Nanobody design against a 4'-phosphopantetheinyl transferase domain

The site considered here, on a 4'-phosphopantetheinyl transferase domain-containing protein from Eubacteriales, poses a mixed chemical problem. Hydrophobic side chains from a helix and neighboring strands lie beside exposed backbone and charges of both signs, so a binder must cover nonpolar surface without leaving polar groups unpartnered. All structures and outcomes here are computer predictions, not measurements.

The target sequence is: MKVLLVTSSLSNRSSHTLLRQGAGVYLGKDPVTEPLAFGQWGKPYFPAFPQLHFSITHSGDTWMCAFGDAPLGLDYQVSRSCRKEALSRRFFHPLEQEYLKTHPDAFFPLWSAKESYIKYTGRGLSQGLPTFSLVDEKGAFPCFSGLHLSLLPAPLGHGLCLCTPQAVSQLAYFTLPGADGGKD

The starting nanobody is: QVQLVESGGGLVQAGGSLRLSCAASGFINRINRMGWYRQAPGKEREFVAAIGWFGDYTYYADSVKGRFTISRDNAKNTVYLQMNSLKPEDTAVYYCAVRVVGGGDSRGRGVYWGQGTQVTVSS

Predicted structure:
């Protein structure tokens, strides 16, 4: 499938303002003004454009959205100080916990991959993150049957992952300008 | 900035065909949309066609649907307008337009126009 990854800084703008601009780029329109609706678990969509699928992620001032013609999930995890061992016991499968003992730089990449899957489903996880593993018994990562998990370029220790139902045939990047209208 | 170079205009008999091209140069990462507009003498500029990023979404004015086809080549940053079954009422100056993404209201701001190319359809 074809995917457009739109990036920007929030810079005191709303996430939905940037979403509407990025959707316009993808569709070849002005910024989308039609109403948003929300799925049962809060995933936004445009009823006026039923083939338009997107997934929003942001961390700090960094905003990103992936657009495509099939369901997808995107998650960005900025590397940060946290209680990694406690978080691993709560949110990671036992196989993933073992993997992280020898691959500590995979903590946020793995988190972003698991969250990208949840966002792809648009239903939330009733069973929680520990109930499935992206690591197999051989320690291969990412590994998840029937889906395409793409680890996208990110700073060391950060995680950026895209979950799609089909292989990504084209990945295009588009930068929305910052609030100053052209500082790039 | 974005610079637009248009080509392909001219004089054609009714029922004929022309292909317009518009090559965008400069900062392509800021181009929000690419499209065609036209202005007949004494009339306001009107929308003709627009195309989405991957080319899967196309939009046409009702007056040109089924006769005109918009396409793009992202490797060349070029948009095309194939005009078939031309009519005398298609006579106008045709403008390539790109919108560059900016903050706030982008209508009337951050739009770049080509210089236009004359299309004349004789009866």
């Amino acid at each position: 499938m074809k995917v457009l990854l739109v990036t920007s800084s929030l810079s005191n703008r709303s996430s939905h303002t940037l979403l509407r601009q990025g959707a316009g780029v993808y569709l070849g329109k002005d910024p989308v003004t039609e109403p948003l609706a929300f799925g049962q678990w809060g995933k936004p969509y445009f009823p006026a454009f039923p083939q338009l699928h997107f997934s929003i992620t942001h961390s700090g001032d960094t905003w990103m959205c992936a657009f495509g013609d099939a369901p997808l999930g995107l998650d960005y995890q900025v590397s940060r100080s946290c209680r990694k061992e406690a978080l691993s016991r709560r949110f990671f499968h036992p196989l993933e916990q073992e993997y992280l003992k020898t691959h500590p730089d995979a903590f946020f990449p793995l988190w972003s991959a698991k969250e990208s899957y949840i966002k792809y489903t648009g239903r939330g996880l009733s069973q929680g993150l520990p109930t499935f593993s992206l690591v197999d018994e051989k320690g291969a990562f990412p590994c998840f049957s029937g889906l395409h998990l793409s680890l996208l370029p990110a700073p060391l220790g950060h995680g950026l992952c895209l979950c799609t139902p089909q292989a990504v045939s084209q990945l295009a990047y588009f930068t929305l300008p910052g609030a100053d209208g052209g500082k790039d | 900035q974005v610079q637009l170079v248009e080509s392909g205009g001219g004089l054609v008999q009714a029922g004929g065909s022309l292909r317009l091209s518009c090559a965008a140069s400069g900062f392509i990462n800021r181009i929000n949309r690419m499209g065609w507009y036209r202005q007949a003498p004494g009339k306001e500029r009107e929308f003709v066609a627009a195309i989405g990023w991957f080319g899967d979404y196309t939009y046409y004015a009702d007056s040109v649907k089924g006769r005109f086809t918009i396409s793009r080549d992202n490797a060349k940053n070029t948009v095309y307008l194939q005009m078939n079954s031309l009519k005398p009422e298609d006579t106008a100056v045709y403008y390539c337009a790109v919108r560059v993404v900016g903050g706030g209201d982008s209508r009337g701001r951050g739009v770049y126009w080509g210089q236009g190319t004359q299309v004349t359809v004789s009866s």

Numbering is sequential along each chain, with no antibody scheme. At the start, CDR2 residues W53 and F54 lie against the target's strands and helix, and V101 of CDR3 rests on target F174, L176 and P177. Binder R30, D56 and R99 form salt bridges with target D184, K2 and D30, respectively. Each mutant is made from the best design so far, the incumbent, and compared with it. Residues belong to the binder unless assigned to the target.

Mutant 1. N29T, in CDR1, is predicted to bind worse. Asparagine only brushes target F174 and T175, and threonine keeps just the brush with F174. So small a difference in contact does not explain the result, and the starting design remains the incumbent.

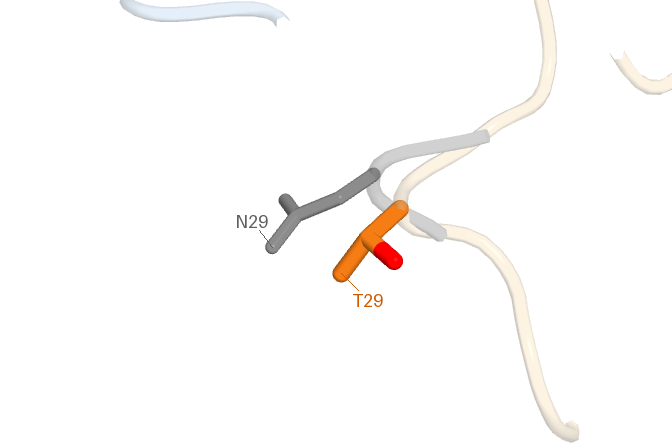
N29T, with no target residue near enough to draw; close-ups show the old side chain in gray, the new in orange and target residues in blue. These views use one predicted model apiece and draw its polar contacts as dashes; the description keeps to bonds found in a majority of the models.

Mutant 2. G52S, in CDR2, is superior by the score. Glycine merely grazes target Y26, L27 and G28, whereas serine packs against L27, and nearby G55 gains a backbone-to-backbone hydrogen bond with target Y26. A small side chain may fill a gap and settle the loop against the end of the helix. This mutant becomes the incumbent.

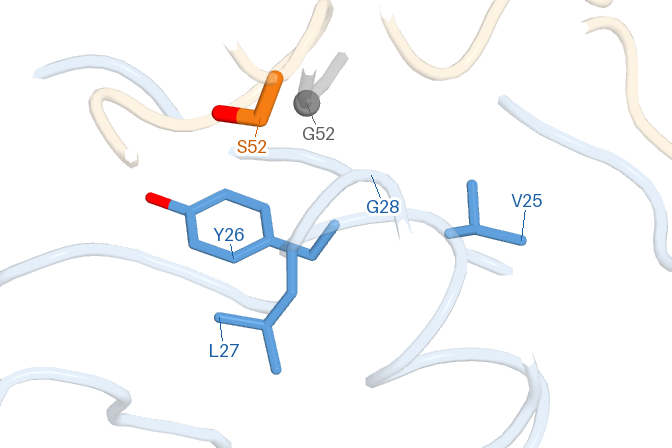
G52S beside target V25, Y26, L27 and G28.

Mutant 3. R33S, in CDR1, is computed to be strongly unfavorable. Arginine lies against target G28, where the absence of a side chain allows a close approach to the backbone. With serine, the complex has no reliable predicted arrangement, perhaps because so short a residue cannot span the distance.

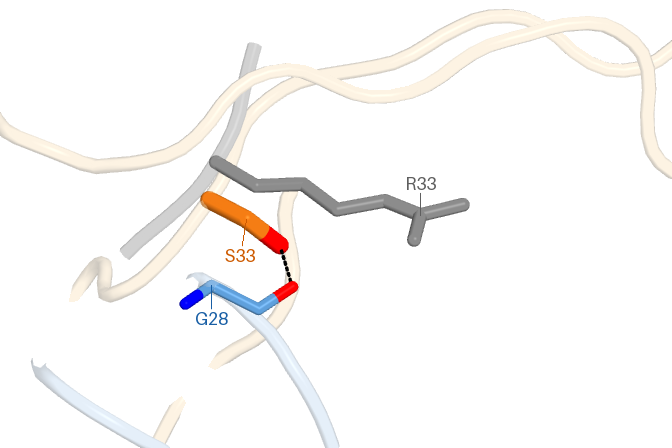
R33S with target G28.

Mutant 4. R33T is also far inferior by the score. Threonine offers one more methyl group than serine, but it too lacks the length and charge of the arginine that meets target G28, and again the binder cannot be placed with confidence. R33 stays.

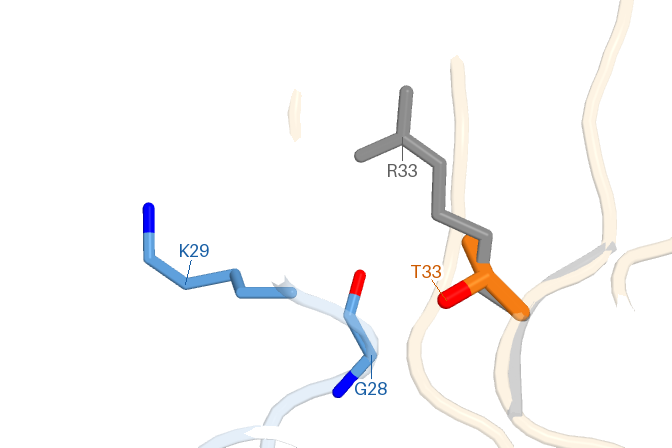
R33T laid onto the incumbent's pose, with target G28 and K29.

Mutant 5. With R30D, in CDR1, predicted binding is much worse. In the incumbent, R30 only skims target F174, T175 and P177, yet aspartate leaves the binding mode uncertain. Those light contacts explain little. Repulsion is a possibility, since the mutation puts a negative charge where the starting design pairs with target D184.

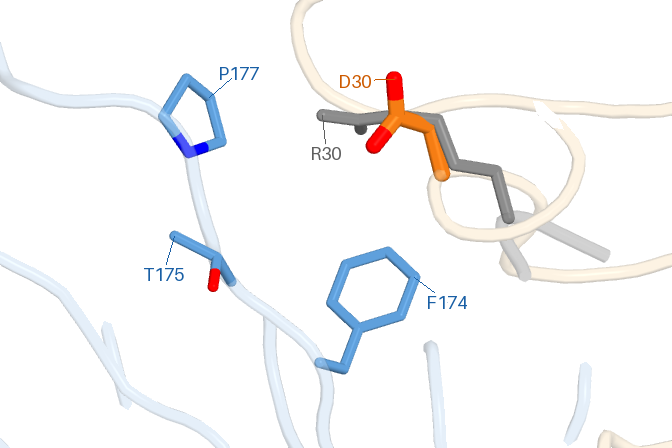
R30D near target F174, T175 and P177.

Mutant 6. G102N, in CDR3, is computed to be highly unfavorable. Glycine grazes target P177, while asparagine grazes both P177 and D184, and the binder shifts. W53 gains target F174 and F54 gains target K2 and V3, but F54 loses target V25 and F174, and N32 loses target G28. The loop may need glycine's small size or backbone freedom.

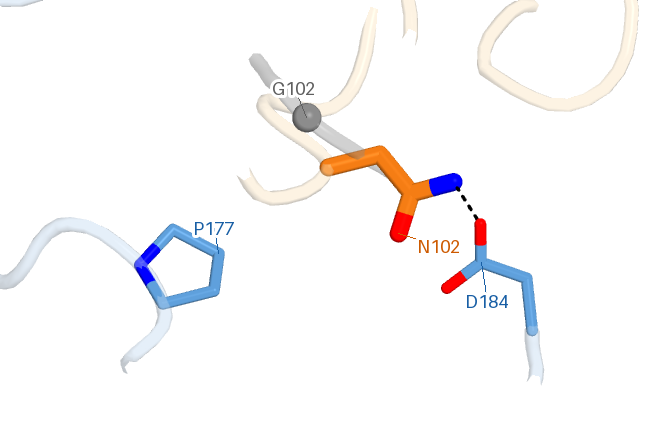
G102N with target P177 and D184, the old binder laid onto the new pose.

Mutant 7. F54V, in CDR2, is predicted to bind far worse. The phenyl ring covers target L4, V25, A172 and F174, a hydrophobic patch spanning strands and helix. Valine is nonpolar too, but probably too small to cover it, and no dependable pose emerges.

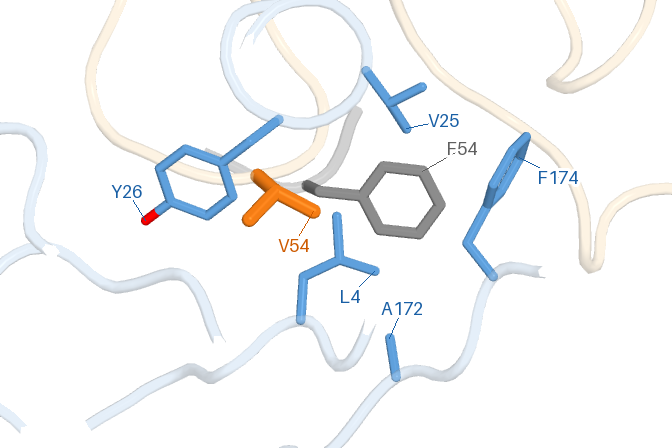
F54V laid onto the incumbent's pose, with target L4, V25, Y26, A172 and F174.

Mutant 8. N32F, in CDR1, is far superior by the score. Asparagine packs against target V25 and G28 and hydrogen-bonds to the backbone of target K29. Phenylalanine gives up that bond, keeps both packing contacts and reaches target F174. CDR2 rearranges as well: W53 gains target A172 and F174, while F54 trades target V25 and F174 for K2, and G55 loses its backbone bond. The enlarged aromatic cluster plausibly outweighs the lost hydrogen bonds. The new incumbent carries G52S/N32F.

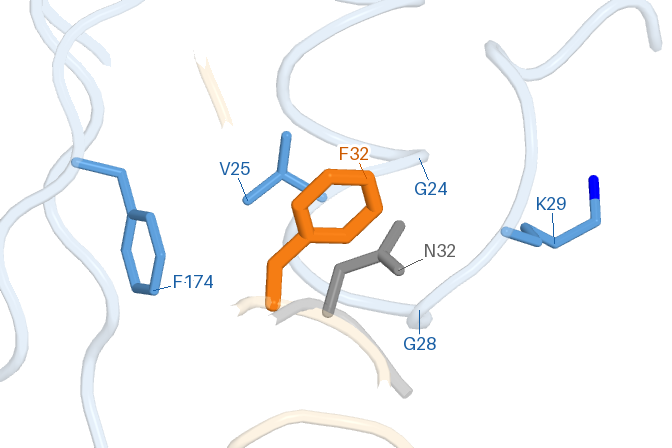
N32F among target G24, V25, G28, K29 and F174.

Mutant 9. F32L is predicted to bind much worse. Leucine still meets target V25 and F174 but exchanges target G28 for P31, and V101 slips from target V25 and L176 toward P177. Hydrophobicity alone seems insufficient here; the flat ring may also support the packing of CDR3.

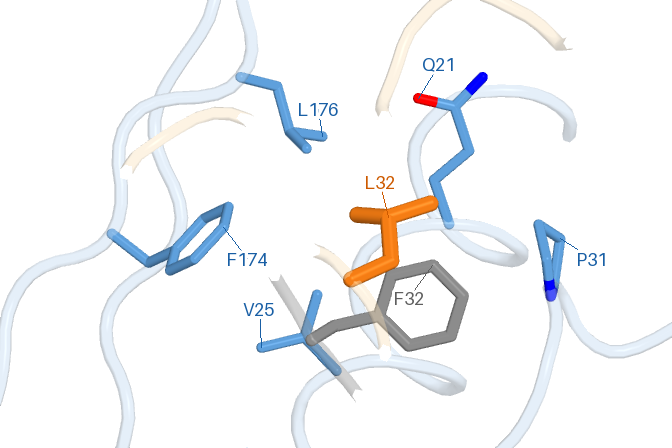
F32L with target V25, P31, F174 and L176, the old binder laid onto the new pose.

Mutant 10. D56Q, in CDR2, is computed to be very unfavorable. Aspartate forms a salt bridge with target K2, though it sits near the like charge of target D69. Glutamine removes both interactions, packing against K2 and hydrogen-bonding to target Y26, while V101 loses target V25. The salt bridge appears to be worth more than relief from the repulsion.

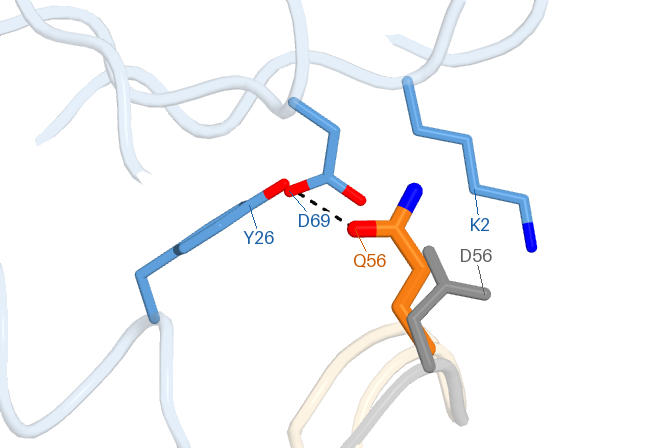
D56Q with target K2, Y26 and D69.

Mutant 11. Y57D, in CDR2, is inferior by the score, and by a wide margin. Tyrosine lies against target Y26, L27 and Q51 and hydrogen-bonds to target D69. With aspartate there is no trustworthy model of the complex. The likely causes are the missing ring and a second negative charge brought toward D69.

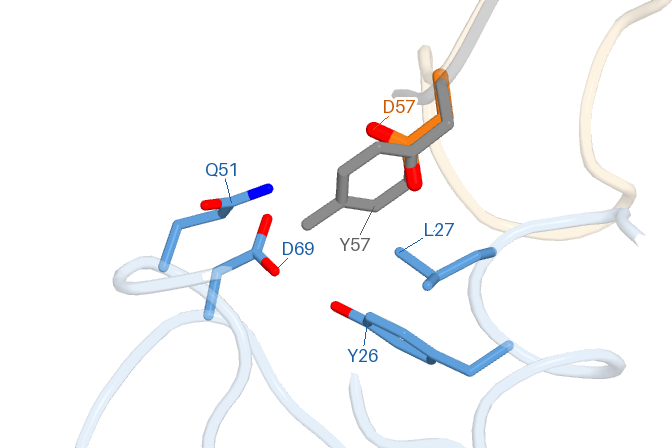
Y57D laid onto the incumbent's pose, with target Y26, L27, Q51 and D69.

Mutant 12. Y59F, in CDR2, is predicted to bind worse. Tyrosine packs against target L27 and hydrogen-bonds to its backbone. Without the hydroxyl, the ring rests on target K29 instead. Other contacts form, including F54 with target V25, but F32 and W53 both lose target F174, and W53 loses target A172. The hydroxyl may therefore help position the whole aromatic cluster.

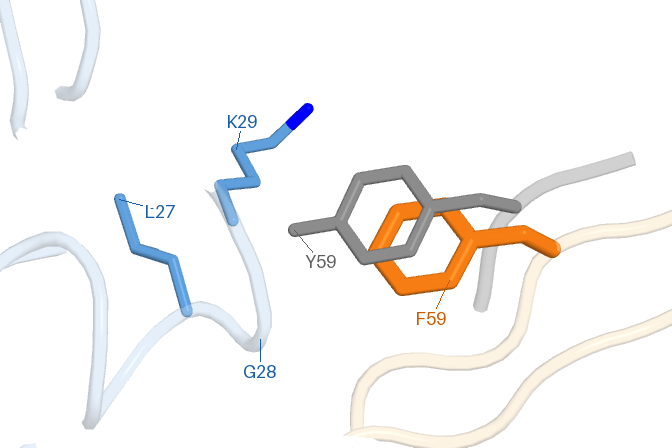
Y59F beside target L27, G28 and K29.

Mutant 13. F54V, now in the presence of F32, is again computed to be strongly unfavorable. Here phenylalanine touches target K2, V3, L4, Y26, Q170 and A172, of which valine retains only L4, Y26 and A172. W53 loses target A172 and F174, and framework R72 approaches the like charge of target K2. G55 regains its backbone bond, which apparently cannot make up for the lost coverage.

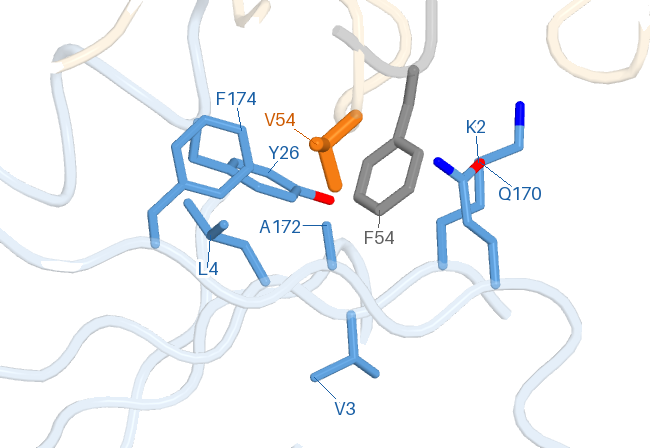
F54V with target K2, V3, L4, Y26, Q170 and A172.

Mutant 14. By the score, F32S is far inferior. Of the ring's target partners, V25, G28 and F174, serine keeps only V25. S52 gains packing against target L27, but V101 loses target V25, as it does with leucine at 32. This supports the idea that F32 both covers the target and braces a neighbor.

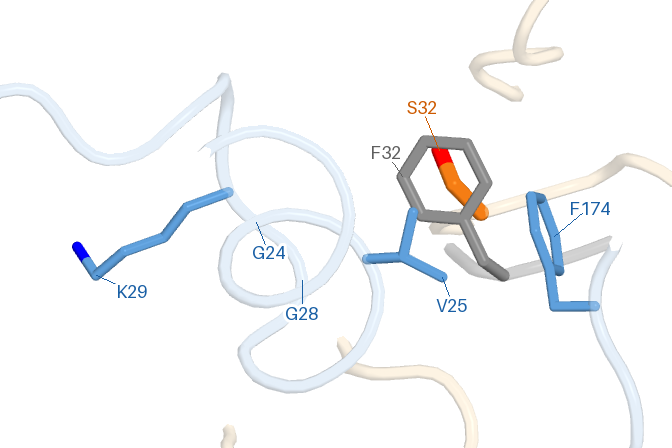
F32S among target G24, V25, G28, K29 and F174.

Mutant 15. R33K is predicted to bind far worse. In this incumbent, arginine both packs against target G28 and hydrogen-bonds to its backbone. Lysine keeps the charge and the packing but not the bond. F54 gains a backbone hydrogen bond to target K2, while W53 loses target A172. Together with serine and threonine, this suggests a need for the reach and geometry of the guanidinium group.

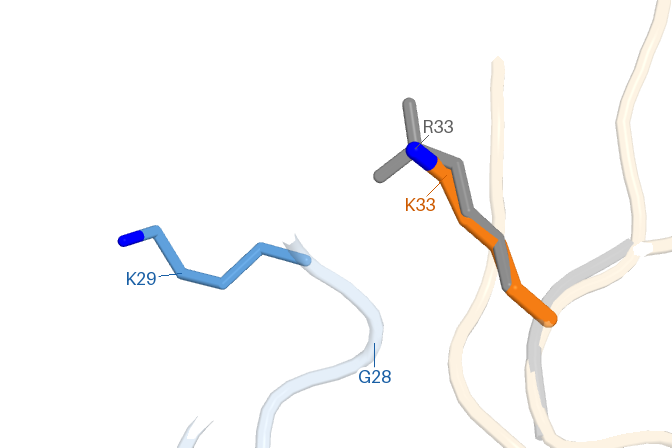
R33K next to target G28 and K29.

Mutant 16. Y59W is computed to be unfavorable. Tryptophan rests on target G28, giving up tyrosine's packing and hydrogen bond with target L27. As with Y59F, both F32 and W53 lose target F174, although F54 now picks it up. A larger ring seems no substitute for a well-placed hydroxyl.

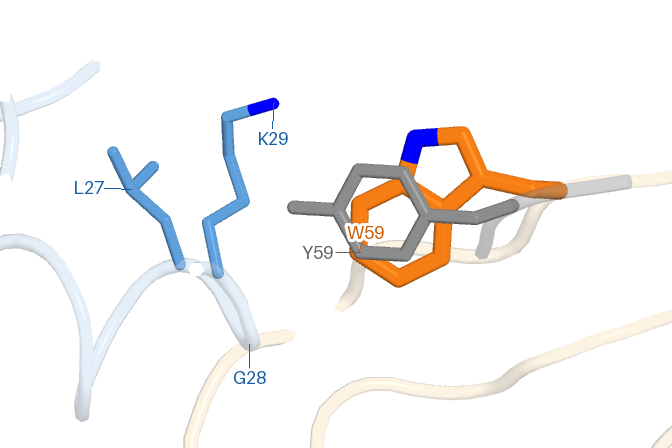
Y59W beside target L27, G28 and K29.

Mutant 17. For V101M, in CDR3, predicted binding is much worse. Valine sits among target V25, F174 and L176, and methionine keeps the latter two but loses V25. A compact, branched side chain may bridge helix and strand better than a long, flexible one, though that loss only partly explains so large an effect.

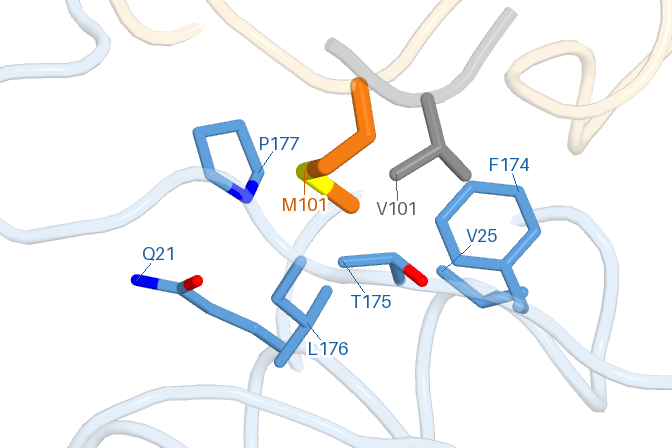
V101M among target V25, F174, T175, L176 and P177.

Mutant 18. F54I is inferior by the score. Isoleucine keeps target L4 and Y26 and adds F174, but gives up target K2, V3, Q170 and A172. As with valine, G55 regains its backbone bond and R72 nears target K2, and here both F32 and W53 lose target F174. The penalty is milder than valine's, consistent with greater bulk, but neither matches the ring's coverage.

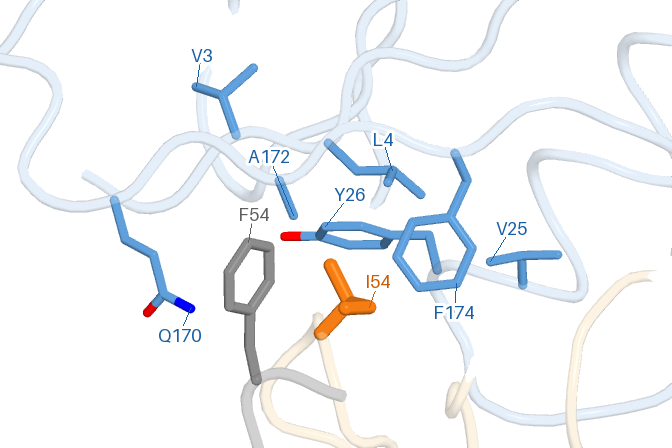
F54I with target V3, L4, Y26, Q170, A172 and F174.

The best design overall is G52S/N32F. It has a confidently modelled interface and is predicted to bind far better than the starting nanobody.

Its sequence is: QVQLVESGGGLVQAGGSLRLSCAASGFINRIFRMGWYRQAPGKEREFVAAISWFGDYTYYADSVKGRFTISRDNAKNTVYLQMNSLKPEDTAVYYCAVRVVGGGDSRGRGVYWGQGTQVTVSS

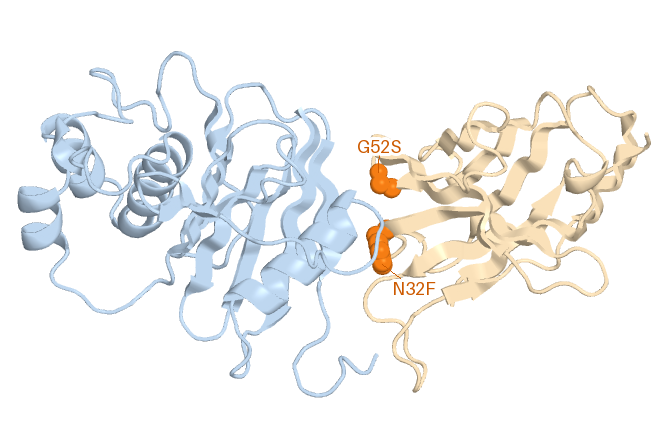
The final complex, with the target in pale blue, the binder in pale orange and the side chains changed from the start as orange spheres.

For this target, the predictions favor an aromatic cluster over the hydrophobic face. F32 joins target V25 to F174, W53 covers target A172 and F174, and F54 spreads from target K2 and L4 to Q170. Compact V101 completes the packing, serine is preferred to glycine at 52, and glycine to asparagine at 102.

Around this core, they favor precisely placed polar groups: R33 and Y59 bonding to the backbone of target G28 and L27, Y57 bonding to target D69, and D56 pairing with target K2. R30 and R99 also form salt bridges, with target D184 and D30, although R99, like W53, is untested by mutation.

The predictions argue against smaller or aliphatic residues at 32 and 54, negative charge at 30 or 57, and loss of the charge at 56. Even seemingly conservative mutations such as R33K, Y59F and V101M are computed to be unfavorable, which suggests that shape and hydrogen-bond geometry matter here as much as chemical class.